# Fitting a nanobody to a bacterial SH3 domain

How can a binder cover exposed greasy side chains without stranding the polar groups beside them? The target here, a bacterial SH3 domain-containing protein, poses that problem with a site that mixes aromatic rings and proline with amides and charges. Nothing here has been measured: every structure and every effect on binding is a computer prediction.

Target sequence: MSRYALLGLGVAASVLVAQAMPATAQRTGRCIVSDPTGTRLNVRNAPQGDVIGRLRNGTEVRIIDTARDHKGQPWAYVGYWRGGRIGWVFREFISCY

Starting nanobody: QVQLVESGGGLVQAGGSLRLSCAASESIESMYLFGWFRQAPGPEREFVATIFWETGRTYYRNSVKGRFTISRDNAKNTVYLQMNNMKPEDTAVYYCAARRRYGKPSTKVYNYWGQGTQVTVSS

Modelled complex:
């Protein structure tokens, strides 16, 4: 009945009740490649660095780190959504949930 | 529902210039991204230029860099493609496309497309 009747055990119950806050964390960290040129998105070893690979539009990724290059353009270091690291891409060419 | 209407196409001699316009039916404040694409007689529509609305950052197909300029006029809800030093290989139907700023991510980068306008470059 009362969540406070369990000072020794009620701590666990109140934690469960108080943690109905999944609504505040609706973002899953999942993003997709959305290159506006319609071509594969270049992956680089650093912001403005050498191309080391390419990603198709629709590829699911996660953002691991961010940076800006000397022109102020935003970059993201990404990995596969449920997988390994990939590299640096234009932040504007990925869309996150 | 956004509607996009292209205008300004026509016939031009090689070396000449044309300016395409793309008028949007809604306020540009709701847009994230505009692009120009073209389709020549043959199989594929190809990217020409894009502009991110908020930042004004632009990207171009390599073959048009230095010749074509994408721009915007917020007061007129219009995006332009200025095409200079035109070549016969620029002959195509040109399409304006847009992506709305709000909504869930989509595998389709552009949500709205215009009807197209013919550009013909004579040699």
């Amino acid at each position: 009945m009362s969540r406070y009747a369990l000072l020794g055990l009620g701590v666990a119950a109140s934690v469960l009740v108080a943690q109905a806050m999944p609504a505040t964390a609706q973002r899953t960290g999942r993003c997709i490649v959305s290159d506006p040129t319609g071509t594969r998105l270049n992956v680089r070893n650093a912001p403005q660095g050498d191309v080391i690979g390419r990603l198709r539009n629709g590829t699911e990724v996660r953002i691991i780190d961010t940076a800006r290059d000397h022109k102020g353009q935003p970059w993201a270091y990404v990995g596969y959504w449920r997988g390994g690291r990939i590299g640096w891409v234009f932040r504007e060419f990925i869309s996150c949930y | 529902q956004v509607q996009l209407v292209e205008s300004g196409g026509g016939l031009v001699q090689a070396g000449g210039s044309l300016r395409l316009s793309c008028a949007a039916s809604e306020s540009i404040e709701s847009m994230y991204l505009f692009g120009w694409f073209r389709q020549a007689p043959g199989p594929e529509r190809e990217f020409v230029a894009t502009i991110f609305w908020e930042t004004g950052r632009t990207y171009y197909r390599n073959s048009v860099k230095g010749r074509f300029t994408i721009s915007r006029d917020n007061a007129k809800n219009t995006v332009y493609l200025q095409m200079n030093n035109m070549k016969p290989e620029d002959t195509a139907v040109y399409y304006c496309a847009a992506r709305r700023r709000y909504g869930k991510p989509s595998t389709k980068v552009y949500n709205y497309w215009g009807q197209g306008t013919q550009v013909t470059v004579s040699s």

Residues are numbered sequentially along each chain, with no antibody numbering scheme. Each variant is built from, and compared with, the parent sequence, meaning the best design so far.

## Around the target's Glu92 and Pro36

In the binder's CDR2, Arg57 forms a salt bridge with the target's Glu92 and lies against Gln73, while Thr55 only grazes Glu92. How does predicted affinity change with tryptophan in place of Arg57 and glycine in place of Thr55?

It falls. The tryptophan spreads over the target's Lys71 to Pro74 and Glu92, but cannot form a salt bridge, and the glycine makes no lasting contact. Losing the charge pair is a plausible cause, though the two mutations cannot be separated.

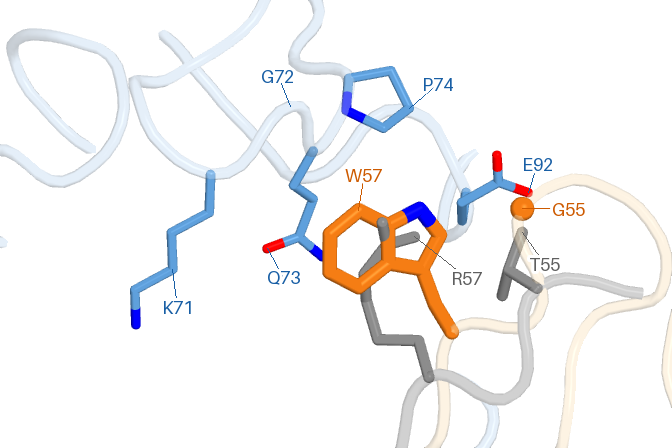
Tryptophan in place of Arg57 and glycine in place of Thr55 near the target's Lys71 to Pro74 and Glu92, with old side chains gray, new ones orange and target residues blue. In every panel, a dashed line is a polar contact in that particular model; some don't hold up in repeat predictions, and the text doesn't count them.

The binder's Leu33 (CDR1) and Tyr110 (CDR3) both rest on the target's Pro36, and Tyr110 hydrogen-bonds to its backbone. True or false: with tyrosine in place of Leu33 and asparagine in place of Tyr110, the binder is predicted to bind less well?

False; it is predicted to bind about as well. Asn110 lets go, but Tyr33 still covers the proline, and the binder's Tyr32 gains a hydrogen bond to the backbone of the target's Ile94. Gains may be offsetting losses.

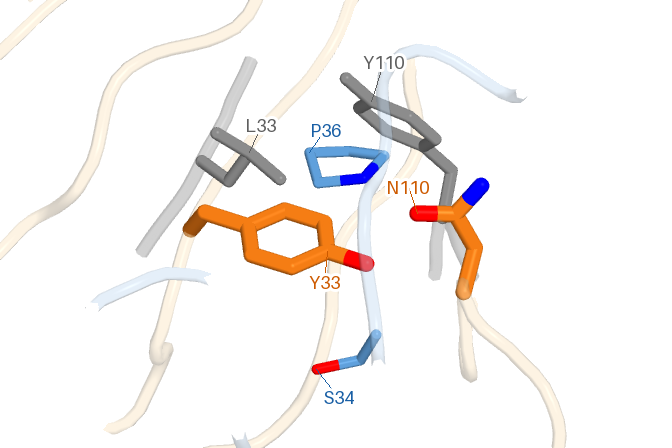
Tyrosine in place of Leu33 and asparagine in place of Tyr110, with the target's Ser34 and Pro36.

Does phenylalanine in place of the binder's Arg57, the partner of the target's Glu92 and Gln73, reduce predicted affinity?

Yes, it does. The ring settles against the target's Phe90 instead, the salt bridge is gone, and the binder's Tyr59 loses its hydrogen bond to Gln73. This single mutation suggests that aromatic packing is a poor trade for a positive charge beside the glutamate.

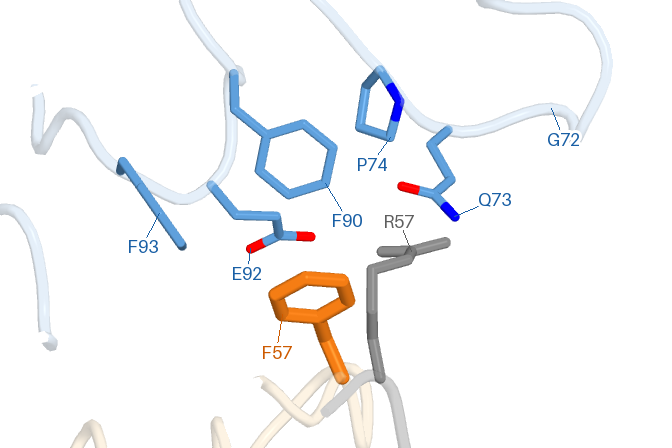
Phenylalanine in place of Arg57, with the target's Gln73, Phe90, Glu92 and Phe93.

The binder's Leu33 touches the target's Pro36, and Ser106 in CDR3 brushes the target's Ile32. What is the predicted consequence of glutamine in place of Leu33 and glycine in place of Ser106?

Decline, and a steep one. No reliable bound arrangement emerges, so there are no contacts to inspect. Glutamine may cover proline less well than leucine or tyrosine, or glycine may loosen CDR3.

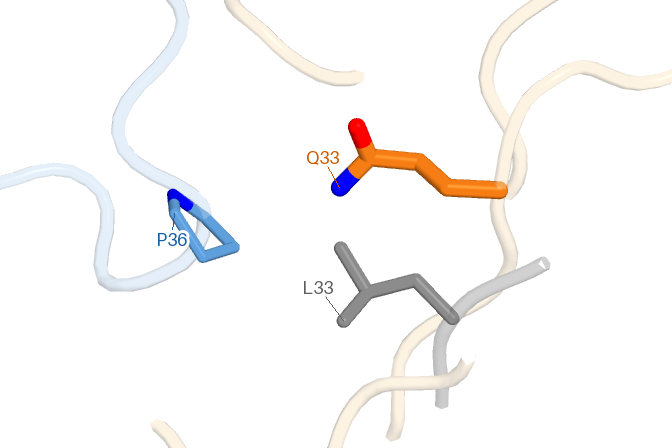
Glutamine in place of Leu33, with the target's Pro36.

## CDR3 and the target's aromatic patch

The binder's Pro105, in CDR3, sits against the target's Ile32, Ser95, Cys96 and Tyr97. With tryptophan in place of Pro105, is predicted binding increased, decreased or unchanged?

Essentially unchanged. The tryptophan keeps Ile32 and Tyr97 and reaches the target's Arg30 and Glu60, giving up Ser95 and Cys96. This surface seems to have room for a larger nonpolar ring without rewarding it.

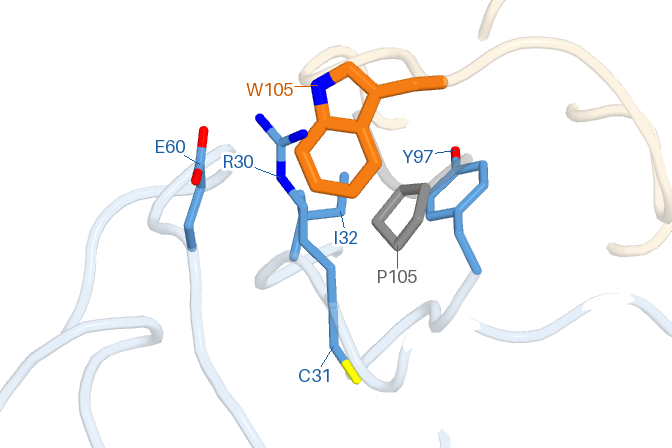
Tryptophan in place of Pro105, with the old binder laid onto the new pose beside the target's Arg30, Ile32, Glu60 and Tyr97.

In CDR2, Thr50 touches the target's Pro36, while Tyr59 lies on the target's Phe90 and Phe93 and hydrogen-bonds to Gln73. Should we expect improvement from tryptophan in place of Thr50 and histidine in place of Tyr59?

No, expect a large decline. The complex cannot be placed with confidence. Tryptophan may crowd the proline, and histidine may be too short and polar to do tyrosine's job; either could be responsible.

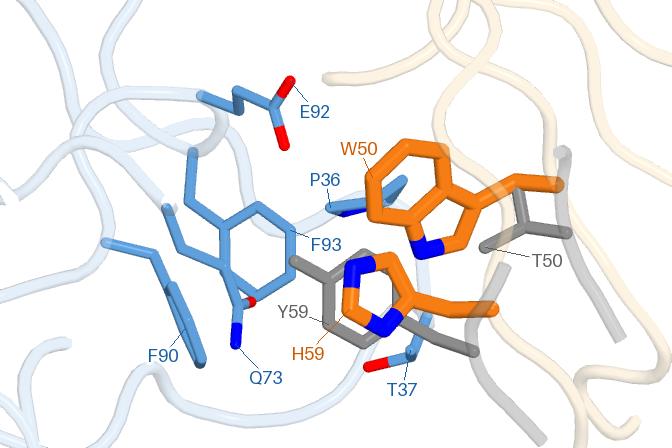
Tryptophan in place of Thr50 and histidine in place of Tyr59, with the target's Pro36, Gln73, Phe90 and Phe93.

The binder's Tyr110 both packs and hydrogen-bonds at the target's Pro36. What happens to predicted affinity with proline in place of Tyr110?

It falls sharply, leaving no dependable pose. The variant with asparagine here also gave up those contacts yet held its ground, albeit with Tyr33 alongside. Proline may therefore do additional harm by distorting the CDR3 backbone.

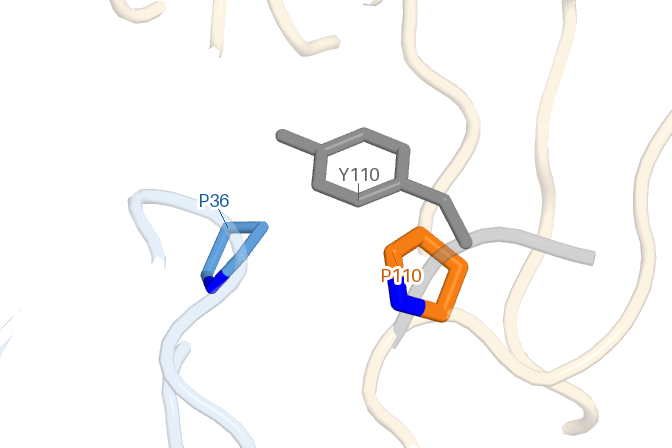
Proline in place of Tyr110, with the target's Pro36.

Arg101, in CDR3, has no lasting contact with the target. True or false: lysine in place of Arg101 weakens predicted binding?

False; predicted binding is much the same. The lysine also stays clear of the target, and keeping the charge at a position outside the interface probably disturbs little.

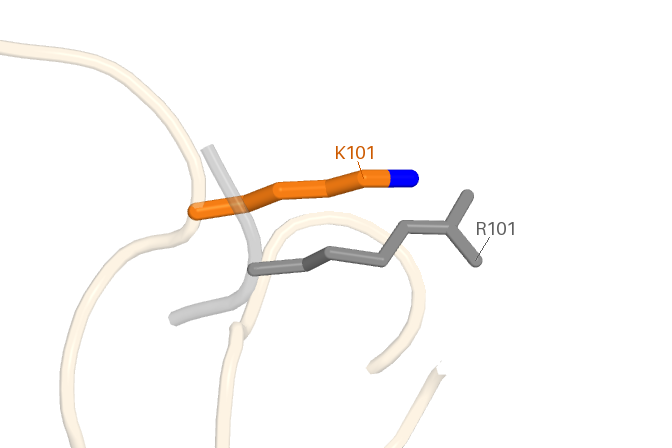
Lysine in place of Arg101, with no target residue close enough to draw.

The binder's Tyr59 engages the target's Gln73, Phe90 and Phe93, and Tyr110 holds the target's Pro36. Do glutamate in place of Tyr59 and histidine in place of Tyr110 reduce predicted affinity?

Yes, they do. His110 stays on Pro36 without the hydrogen bond, and Glu59 only skims the target's Thr37. The binder shifts, and its Arg57 no longer packs against Gln73 or Glu92. A carboxylate probably suits the phenylalanines poorly, though the histidine may share the blame.

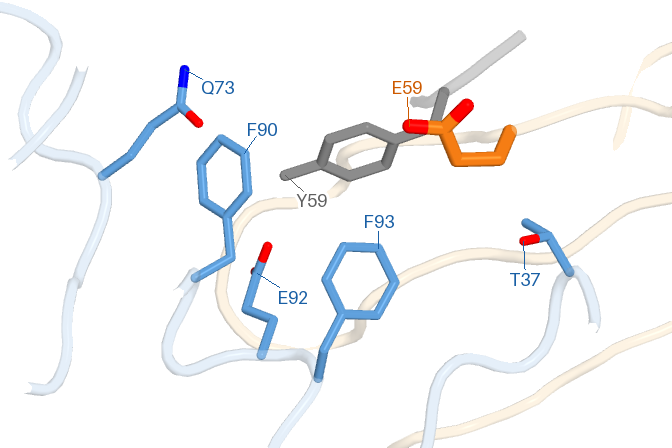
Glutamate in place of Tyr59, with the target's Thr37, Gln73, Phe90, Glu92 and Phe93.

What verdict describes the predicted effect of leucine in place of the binder's Tyr59, the residue spanning the target's Gln73, Phe90 and Phe93?

Decline. Leucine keeps only Phe93 and cannot hydrogen-bond to Gln73. Being hydrophobic seems insufficient here: tyrosine's broad ring and hydroxyl together match a patch that is partly aromatic and partly polar.

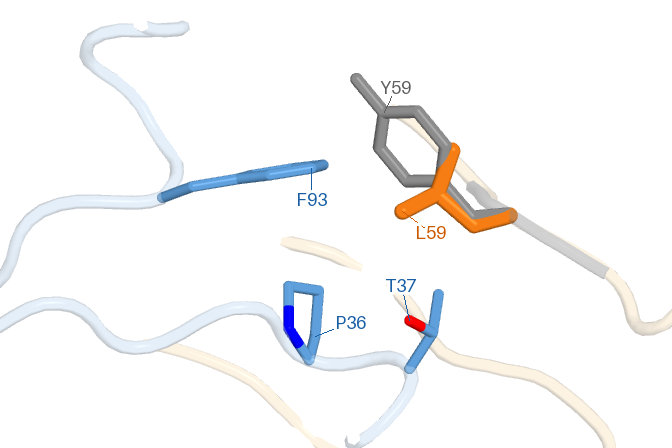
Leucine in place of Tyr59, with the old binder laid onto the new pose beside the target's Pro36, Thr37 and Phe93.

## The rim of the interface

Met31 in CDR1 makes no steady contact, and Thr55 in CDR2 just reaches the target's Glu92. With isoleucine in place of Met31 and serine in place of Thr55, is predicted binding increased, decreased or unchanged?

Increased, and this variant becomes the parent sequence. Ser55 hydrogen-bonds to Glu92, while Ile31 stays off the target. Without threonine's methyl group, the hydroxyl may turn more easily toward the carboxylate, although neither mutation is tested alone. The gain comes even as the binder's Pro105 slips off the target's Ile32, Ser95 and Cys96.

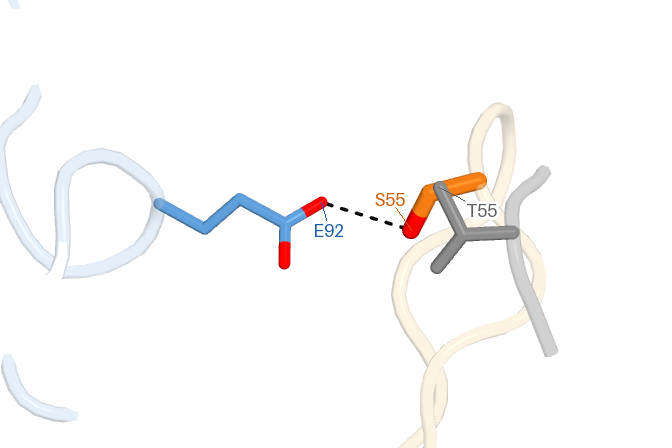
Serine in place of Thr55, with the target's Glu92.

Thr107, in CDR3, lies against the target's Gly58. If we introduce proline in place of Thr107, should we expect the binder to improve?

Yes, improvement is expected, and the mutation joins the parent sequence. Pro107 keeps Gly58 and adds a hydrogen bond from its backbone to the target's Asn57. The binder's Pro105 regains the target's Ile32 and Ser95, although the binder's Arg99 loses a hydrogen bond to Ser95. Proline plausibly holds this part of the loop in a shape that fits.

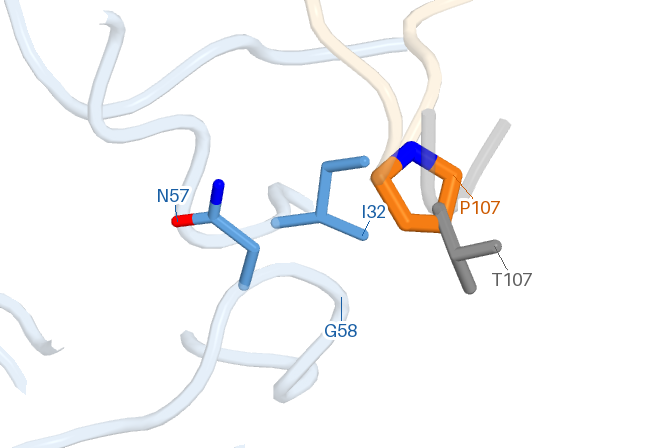
Proline in place of Thr107, with the target's Ile32, Asn57 and Gly58.

Neither Glu54 in CDR2 nor Lys104 in CDR3 steadily touches the target. How does predicted affinity respond to proline in place of Glu54 and arginine in place of Lys104?

It holds steady. Pro54 remains out of contact, and Arg104 reaches the target's Tyr97, apparently to little benefit.

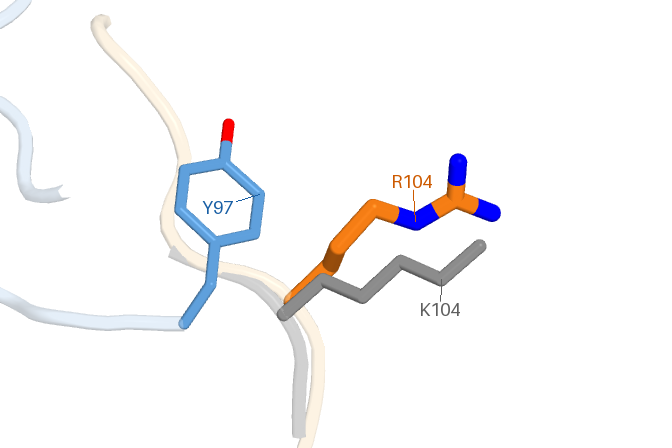
Arginine in place of Lys104, with the target's Tyr97.

The binder's Thr58, in CDR2, also lacks a lasting contact, as does Lys104. True or false: alanine in place of Thr58 with arginine in place of Lys104 is predicted to bind less well than the parent sequence?

False; it is predicted to do about as well. Ala58 finds no partner, and Arg104 again meets the target's Tyr97. The threonine side chain seems dispensable despite lying between two contact residues.

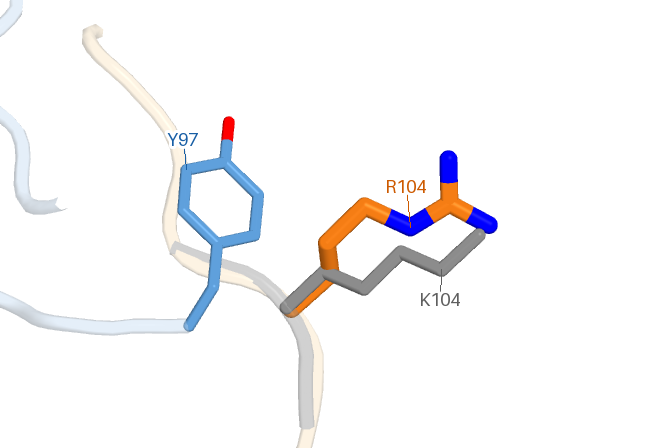
Arginine in place of Lys104 in the variant with Ala58, beside the target's Tyr97.

On its own, does arginine in place of the binder's noncontacting Lys104 reduce predicted affinity?

No, it leaves it about as it is. Arg104 rests on the target's Tyr97 but also approaches the target's Arg30, so repulsion may cancel the added packing. None of the Arg104 variants is carried forward.

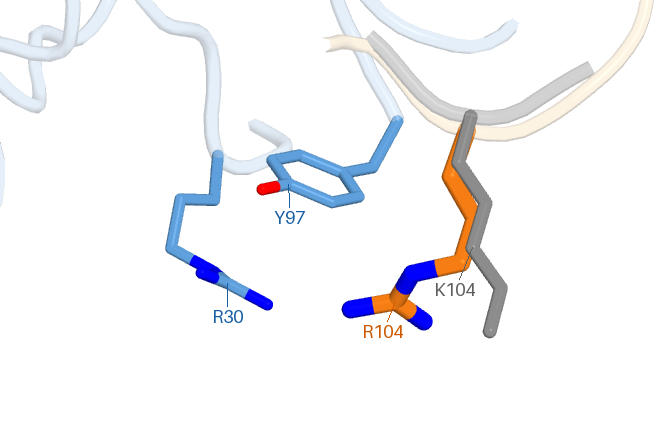
Arginine in place of Lys104, with the target's Arg30 and Tyr97.

## Around the target's Ile32 and Tyr97

In CDR3, Arg99 only brushes the target's Ser95, while Pro105 covers Ile32, Ser95, Cys96 and Tyr97. What is predicted for lysine in place of Arg99 together with valine in place of Pro105?

Decline. Lys99 is as marginal as the arginine, and Val105 keeps only Ile32 and Tyr97. The binder's Pro107 also loses the target's Asn57 and Gly58. Valine may support the loop less well than proline, though the lysine's part is unknown.

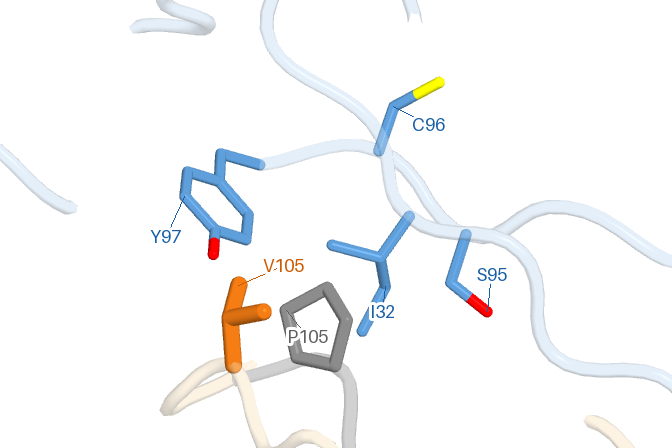
Valine in place of Pro105, with the target's Ile32, Ser95, Cys96 and Tyr97.

With asparagine in place of the binder's Pro105, which lies across those same target residues, is predicted binding increased, decreased or unchanged?

Decreased, by a wide margin. Asn105 touches and hydrogen-bonds to the target's Tyr97 but leaves Ile32, Ser95 and Cys96, and the binder's Pro107 again loses its hold. Since tryptophan is tolerated in the starting design, rigidity alone is an unlikely explanation; a small polar side chain probably cannot supply the nonpolar cover this surface needs.

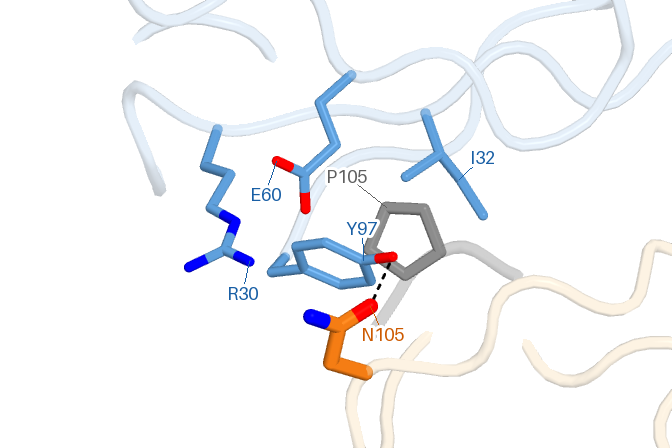
Asparagine in place of Pro105, with the old binder laid onto the new pose beside the target's Arg30, Ile32, Glu60 and Tyr97.

## What this target wants from a binder

The best design has isoleucine in place of Met31, serine in place of Thr55 and proline in place of Thr107. It is predicted to bind far better than the starting nanobody, with moderate confidence in the modelled interface.

Final sequence: QVQLVESGGGLVQAGGSLRLSCAASESIESIYLFGWFRQAPGPEREFVATIFWESGRTYYRNSVKGRFTISRDNAKNTVYLQMNNMKPEDTAVYYCAARRRYGKPSPKVYNYWGQGTQVTVSS

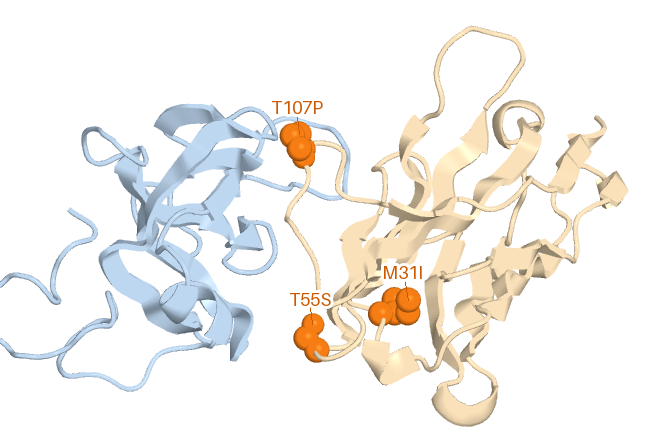
The whole final complex, with the target pale blue, the binder pale orange and side chains that differ from the start as orange spheres.

At the target's Glu92, the predictions favor a positive charge and a small hydrogen-bonding neighbour, supplied by the binder's Arg57 and Ser55. The arginine is preferred to the aromatic rings tried, even though it ends up near the target's Arg68. At the target's Gln73, Phe90 and Phe93, they favor the ring and hydroxyl of the binder's Tyr59.

The target's Pro36 is enclosed by the binder's Phe47, Thr50, Phe52, Val109 and Tyr110, which suggests a need for largely nonpolar cover. In CDR3, the predictions favor proline at 105, with tryptophan tolerated, over the target's Ile32 and Tyr97, and proline at 107 against the target's Asn57 and Gly58.

They argue against removing the charge at binder position 57, replacing Tyr59, or putting asparagine at 105 or proline at 110. Glutamine at 33 and tryptophan at 50 are suspect, though each appears only with another mutation. The changes tried at the binder's peripheral positions 54, 58, 101 and 104 bring no predicted gain.